Client: My target is a JAB domain-containing protein from Cellvibrionaceae: MLEVIAKLPTEGILLIEEQAISIIESFKQDTPSATESAGVLIGEYRESQHIRIVDATKPCKYDRSTRFSFDRRSPQHQKSVLSAWRSSGNTQTWIGEWHTHPEDHPTPSSKDIYEWKKALPNRPMIMLIQGRKTRWIGISLKPEIICITDYLN

My starting minibinder is: MSTEEKLIEALRDEDTDDDEIERLARELSKEDVSRIVREVGDEMEYPLPGGLKGWAELYREYADDLEELAQ

This is the structural model for those sequences.
């Protein structure tokens, strides 16, 4: 697995570290029976314009999921964010979300867009959709959701 | 430490996973599990930056799932 490095619309750099990518890729919907997986992204804002994602939470047994939806009911996601916040000296926080799509080359659905606008806070947040072959990455800069296209690696 | 006290501690502990919480819940009545989980959720302080679901709302949903395991 390889980290992701891209330019943000804010002119900063997005870094998604390989351990986060590795977790997300391990939940690809690779079989016909695979259900949607989801979690949160943990990371930090650096030097006012950069975003560094260091970790991704895993789906938990009390989360509800189907092939095409996911419901994060387990407190483990929120406990993981709290742990990172405390252990990093209050620099690492909830910085995005990820989920899987069953198609090879995902794009956000209207449901994805609706849920993001409803649930994400009014600060820069990263969204990652893992397909079977590629991933879609975007940034929420409310009220806008912007696809990340300027990959540097 | 009683099973109830262990469950309270586990629910508050950021490192205790669902498997341990489930094991403890199985030893208690549905009424006790429901009460304990909801009370812990209501008492948790929230130092994180905003945007996450509140602990009380989250633990009310969790209580519904866990009490199904209880006696």
């Amino acid at each position: 697995m390889l980290e992701v490095i891209a330019k943000l619309p804010t002119e900063g750099i997005l870094l998604i570290e390989e351990q986060a990518i590795s977790i997300i890729e391990s939940f690809k919907q690779d079989t016909p029976s695979a259900t949607e997986s989801a979690g949160v992204l943990i990371g930090e804002y650096r030097e006012s314009q950069h975003i560094r994602i260091v970790d991704a939470t895993k789906p938990c047994k009390y989360d509800r999921s189907t092939r095409f939806s996911f419901d994060r009911r387990s407190p483990q996601h929120q406990k993981s964010v709290l742990s990172a916040w405390r252990s990093s000296g209050n620099t690492q926080t909830w910085i995005g979300e990820w989920h899987t799509h069953p198609e090879d080359h995902p794009t956000p659905s209207s449901k994805d867009i609706y849920e993001w606008k409803k649930a994400l806070p009014n600060r820069p947040m990263i969204m990652l959709i893992q397909g079977r072959k590629t991933r879609w990455i975007g940034i929420s800069l409310k009220p806008e959701i912007i696809c990340i296209t300027d990959y540097l690696n | 430490m009683s099973t109830e006290e262990k469950l309270i501690e586990a629910l508050r502990d950021e490192d205790t996973d669902d498997d341990e919480i489930e094991r403890l819940a199985r030893e208690l009545s549905k009424e006790d599990v429901s009460r304990i989980v909801r009370e812990v959720g209501d008492e948790m302080e929230y130092p994180l930056p905003g945007g996450l679901k509140g602990w009380a709302e989250l633990y009310r949903e969790y209580a519904d799932d866990l009490e199904e395991l209880a006696q």

Consultant: Every structure here, and every verdict that binding rises, falls or holds, is computed rather than measured.

Client: Binder E22 forms a salt bridge with target K61, and binder E61 grazes target R73. Does E22L with E61Y make the binder stick better?

Consultant: No, predicted binding is worse, and no reliable pose emerges. Leucine cannot pair with a lysine's charge, which may contribute, though either substitution could be responsible.

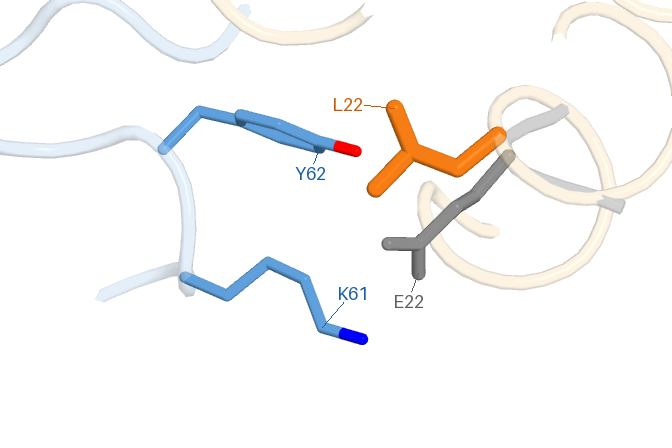
E22L overlaid on the earlier pose near target K61 and Y62, with the old side chain gray, the new one orange and target residues blue. Only one of the repeated predictions is pictured each time, with dashes for its possible hydrogen bonds; a bond that most other predictions lack is treated as absent in the text.

Client: Would W55L, L58E and L66F make it better? In this binder helix, W55 rests on target Q78 and K79, L58 on target P75 and Q78, and L66 brushes target Y62.

Consultant: Probably not; it looks far worse, with no dependable placement. Shrinking the tryptophan and charging the leucine plausibly spoil the packing against the target's helix.

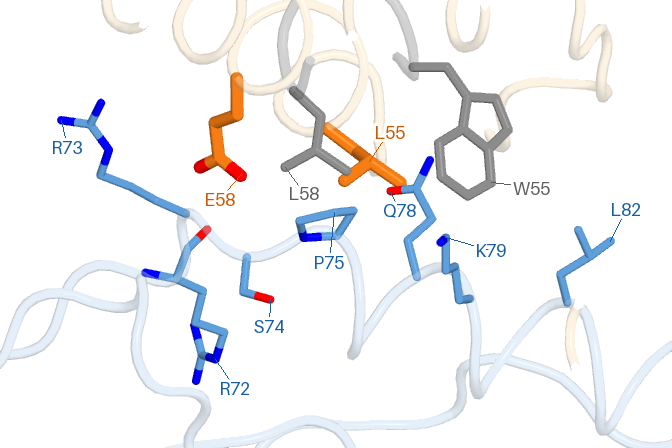
L58E and W55L overlaid on the earlier pose, with target P75, Q78 and K79.

Client: Can I order L48Y with G51H without losing binding? In the binder's loop, L48 lies against target V81 and W85, while G51 scarcely reaches target W94.

Consultant: Yes, predicted binding improves greatly, and this candidate becomes the template. Y48 keeps both partners and H51 meets target Q78, although a few other contacts go. The larger rings may fill the surface better, but their contributions cannot be separated.

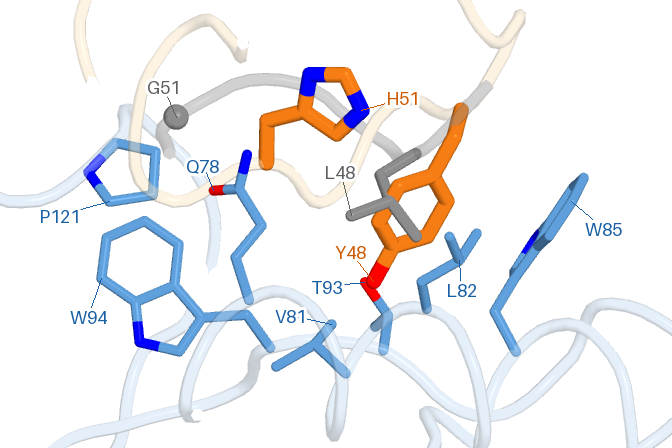
L48Y and G51H with target Q78, V81, W85 and W94.

Client: Binder E14 touches target S83 and pairs with target R86; binder Y59 sits on target P75. Would E14I with Y59E be preferred over the template?

Consultant: No, the template is predicted to bind far better, and the candidate finds no convincing pose. Aromatic rings pack well on proline, so putting a charge there is one suspect.

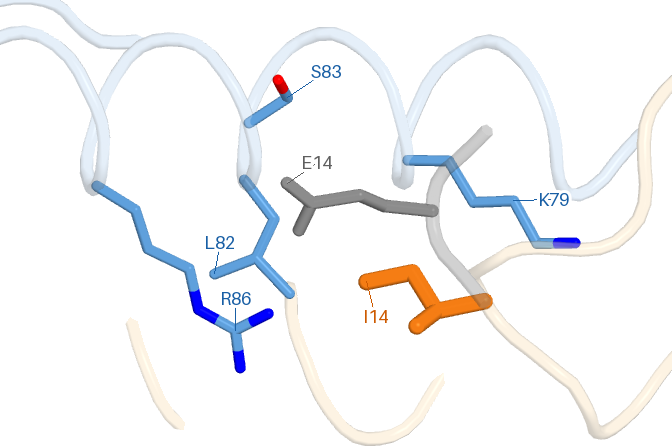
E14I with target S83 and R86.

Client: Binder E22 now bridges to target K61 and hydrogen-bonds to target Y62, with binder Y59 still on target P75. Briefly: E22S plus Y59H, and binding?

Consultant: Greatly impaired, by prediction, with no trustworthy pose. Serine lacks glutamate's reach and charge, and histidine is smaller and more polar than tyrosine. Either loss could matter.

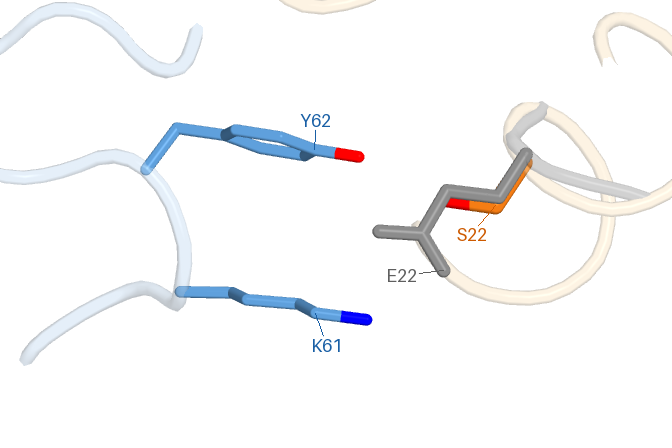
E22S overlaid on the earlier pose, with target K61 and Y62.

Client: Should I expect G54H with Y62I to boost binding? Binder G54 skims target Q78, and binder Y62 packs against target Y62 and P75.

Consultant: No, expect a decline. H54 makes no lasting contact. I62 keeps both partners and adds target R73, but binder L58 leaves target P75, so the aromatic ring may support neighboring packing.

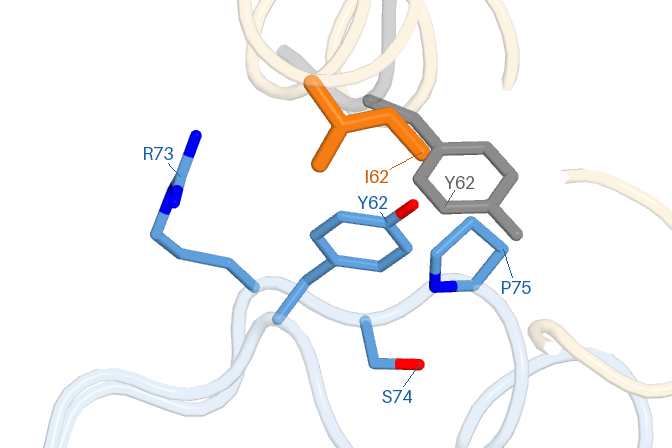
Y62I with target Y62, R73 and P75.

Client: Does E61D with D65Y tighten binding? Binder E61 grazes target R73, while binder D65 pairs with that arginine and touches target Y62.

Consultant: No, predicted binding stays roughly where it was, so the template stands. Y65 keeps the packing without the salt bridge, and D61 gains a backbone hydrogen bond with target Y62. Gains and losses may cancel.

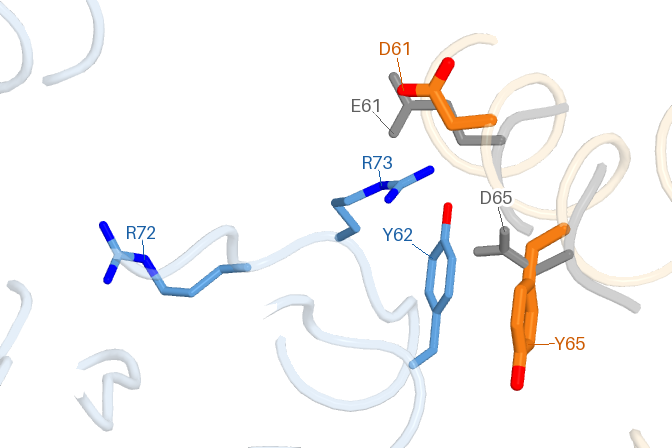
D65Y and E61D with target Y62 and R73.

Client: Would E43F with W55N help? Binder E43 has no regular partner, whereas binder W55 covers target Q78, K79 and L82.

Consultant: Probably not; it looks far worse, and its placement is uncertain. Asparagine cannot match tryptophan's broad surface, the likelier cause since position 43 made no steady contact.

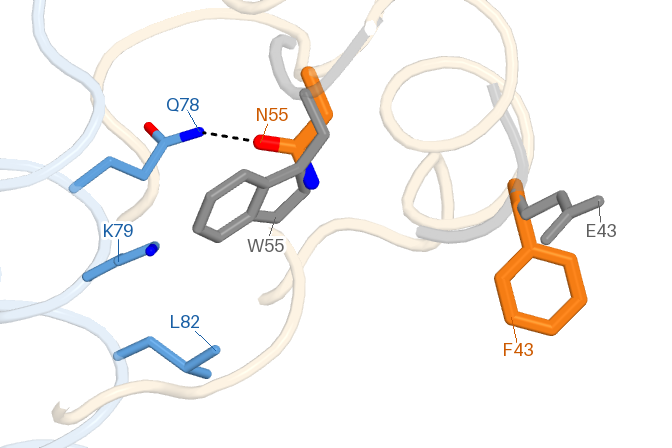
W55N and E43F with target Q78, K79 and L82.

Client: Can I safely order L58Q, D64T and L69R? Binder L58 contacts target R73, P75 and Q78, D64 has no steady partner, and L69 brushes target Y62.

Consultant: No, binding likely drops sharply. Q58 hydrogen-bonds to the backbone of target R72 and R73, R69 to that of target K61, and T64 stays unengaged. These bonds apparently cannot replace leucine's nonpolar packing, though R69 also brings positive charge beside a lysine.

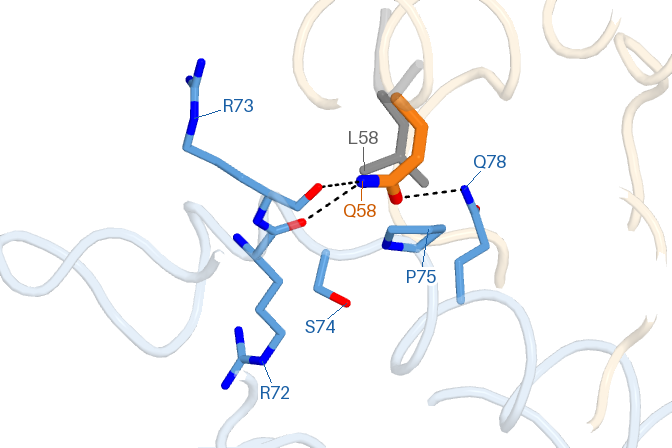
L58Q with target R72, R73, P75 and Q78.

Client: Binder Y46 lies on target L82, W85 and R86, hydrogen-bonding to the last. Binder L52 meets target V40 and W94, with a backbone bond to target Q78. Would Y46V with L52F beat the template?

Consultant: No, neither is predicted to bind better, so the template stays. V46 keeps only target L82, while F52 adds packing on target H77 and Q78. One may offset the other.

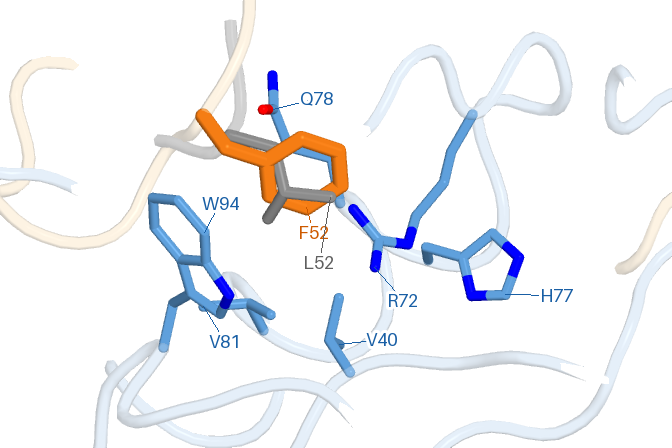
L52F with target V40, H77, Q78 and W94.

Client: Binder E14 pairs with target R86, Y48 rests on target V81 and W85, and L66 just reaches target Y62. Briefly: E14R, Y48W and L66I?

Consultant: They impair predicted binding. R14 trades the salt bridge for a hydrogen bond to target S83, W48 spreads onto target Q78 and L82, and I66 packs against target Y62. Arginine near target R86 may be repelled, or tryptophan may crowd the loop, as binder L52 loses target V40.

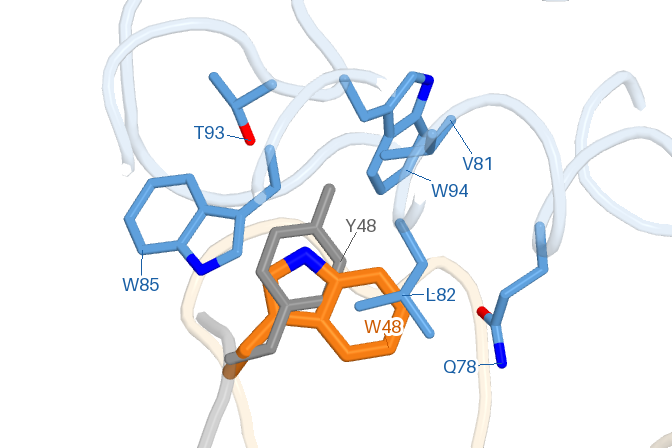
Y48W with target Q78, V81, L82 and W85.

Client: Should I expect a boost from L11Y with D64N? Binder L11 hydrogen-bonds through its backbone to target K79, and D64 has no consistent contact.

Consultant: No, expect a steep decline, with no reliable pose. The contacts do not explain it, though a bulkier residue might disturb the end of the binder's first helix.

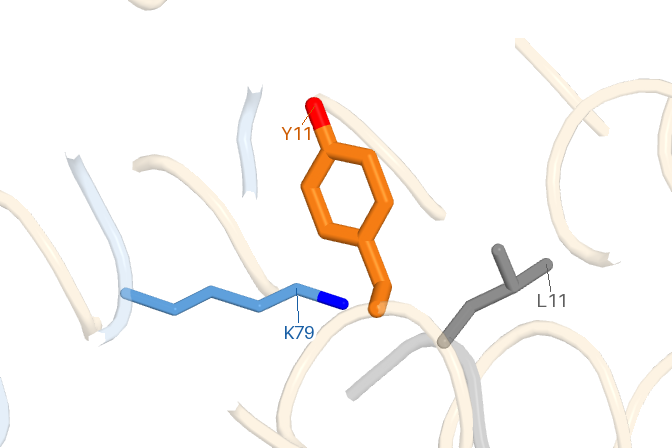
L11Y with target K79.

Client: Do Y46K, G50N and K53R improve the grip? Binder Y46 covers target L82, W85 and R86, G50 skims target V81, T93, W94 and R123, and K53 makes a backbone bond to target Q78.

Consultant: No, predicted binding is far worse and the pose unresolved. Lysine would put positive charge near target R86, and replacing glycine may strain the loop.

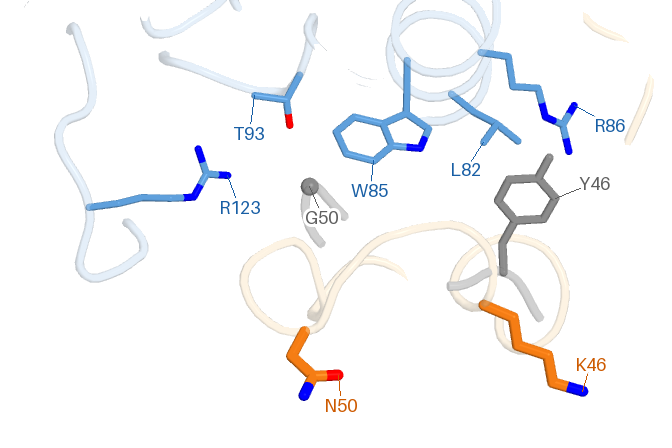
Y46K and G50N with target L82, W85, R86, T93 and R123.

Client: Would L52I, K53R and L69V make it better? Binder L52 sits on target V40 and W94, both it and K53 make backbone bonds to target Q78, and L69 brushes target Y62.

Consultant: Probably, yes, and this becomes the template. I52 adds packing on target H77 and Q78, both backbone bonds persist, and V69 stays peripheral. Isoleucine's branched shape may suit the pocket, but F52 reached the same residues without a net gain, so contacts alone cannot explain this.

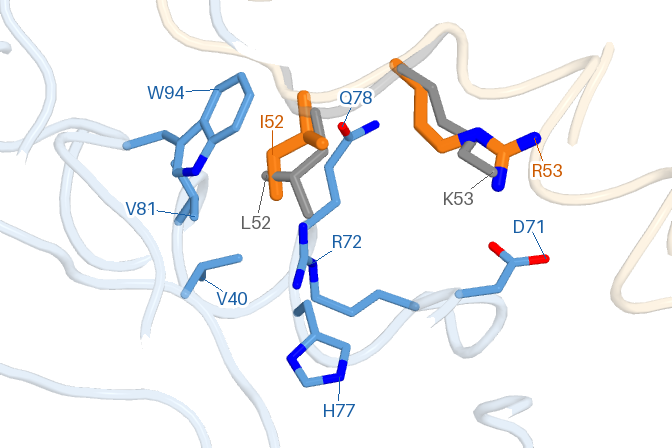
L52I and K53R with target V40, H77, Q78 and W94.

Client: Can I order D19P, Y48Q and E61D without worry? Binder D19 grazes target K61, and binder E61 is near the like-charged target D71. Binder Y48 covers target V81, L82 and W85 and hydrogen-bonds to the backbone of target Q78.

Consultant: No, binding likely drops. P19 has no steady contact and Q48 hardly reaches target W85, although D61 gains a salt bridge with target R73. Losing the ring over that hydrophobic patch is a plausible cause.

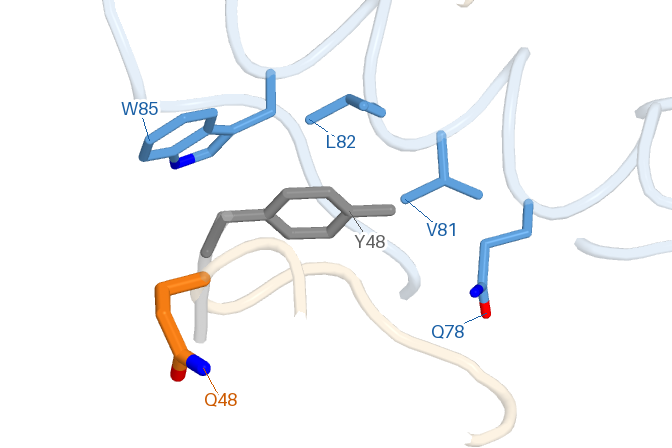
Y48Q with target Q78, V81, L82 and W85.

Client: Would D13S with W55D be preferred? Binder D13 makes a backbone bond to target K79, and W55 spans target Q78, K79 and L82.

Consultant: No, the template is predicted to bind far better. S13 keeps its bond, while D55 offers only a hydrogen bond to target Q78. As with leucine and asparagine here, lost aromatic surface probably matters.

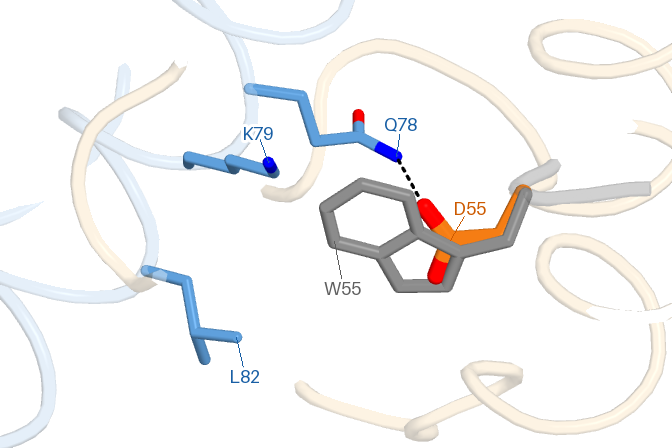
W55D with target Q78, K79 and L82.

Client: Binder E4 has no steady contact, and E14 touches target S83 and pairs with target R86. Briefly: E4K with E14T?

Consultant: They improve predicted binding and are carried forward. K4 stays unengaged, while T14 packs against target K79 and L82, so the salt bridge looks dispensable. A compact side chain may fit better there, though K4 could contribute indirectly.

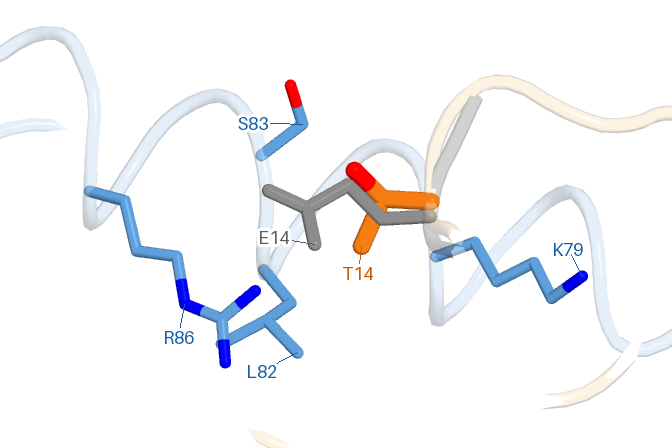
E14T with target K79, L82, S83 and R86.

Client: Which design comes out best?

Consultant: That last candidate, carrying E4K, E14T, L48Y, G51H, L52I, K53R and L69V. It has a confidently modelled interface and is predicted to bind far better than the start: MSTKEKLIEALRDTDTDDDEIERLARELSKEDVSRIVREVGDEMEYPYPGHIRGWAELYREYADDLEEVAQ

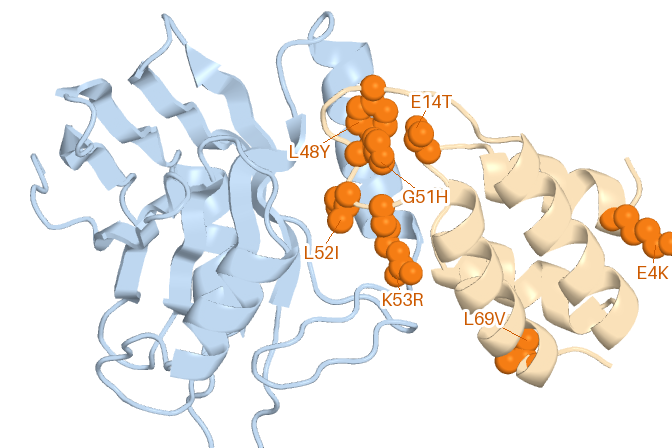
The final complex, target pale blue and binder pale orange, with side chains that differ from the start as orange spheres.

Client: What does this target want from a binder?

Consultant: The predictions favor aromatic and nonpolar packing along the target helix from P75 to R86, though substitutions came in groups, so individual preferences are inferred. On the binder, that means tyrosine at 48 over target V81, L82 and W85, a hydrophobe such as isoleucine at 52 against target V40 and W94, and tryptophan at 55. Binder L58, Y59 and Y62 surround target P75.

They also favor keeping the backbone hydrogen bonds to target K79 and Q78, with threonine at binder position 14 and acidic binder D19 and E22 facing target K61. Avoid smaller or more polar side chains at binder positions 55, 58 and 59, and be wary of positive charge near target R86. Extra hydrogen bonds do not appear to repay lost packing.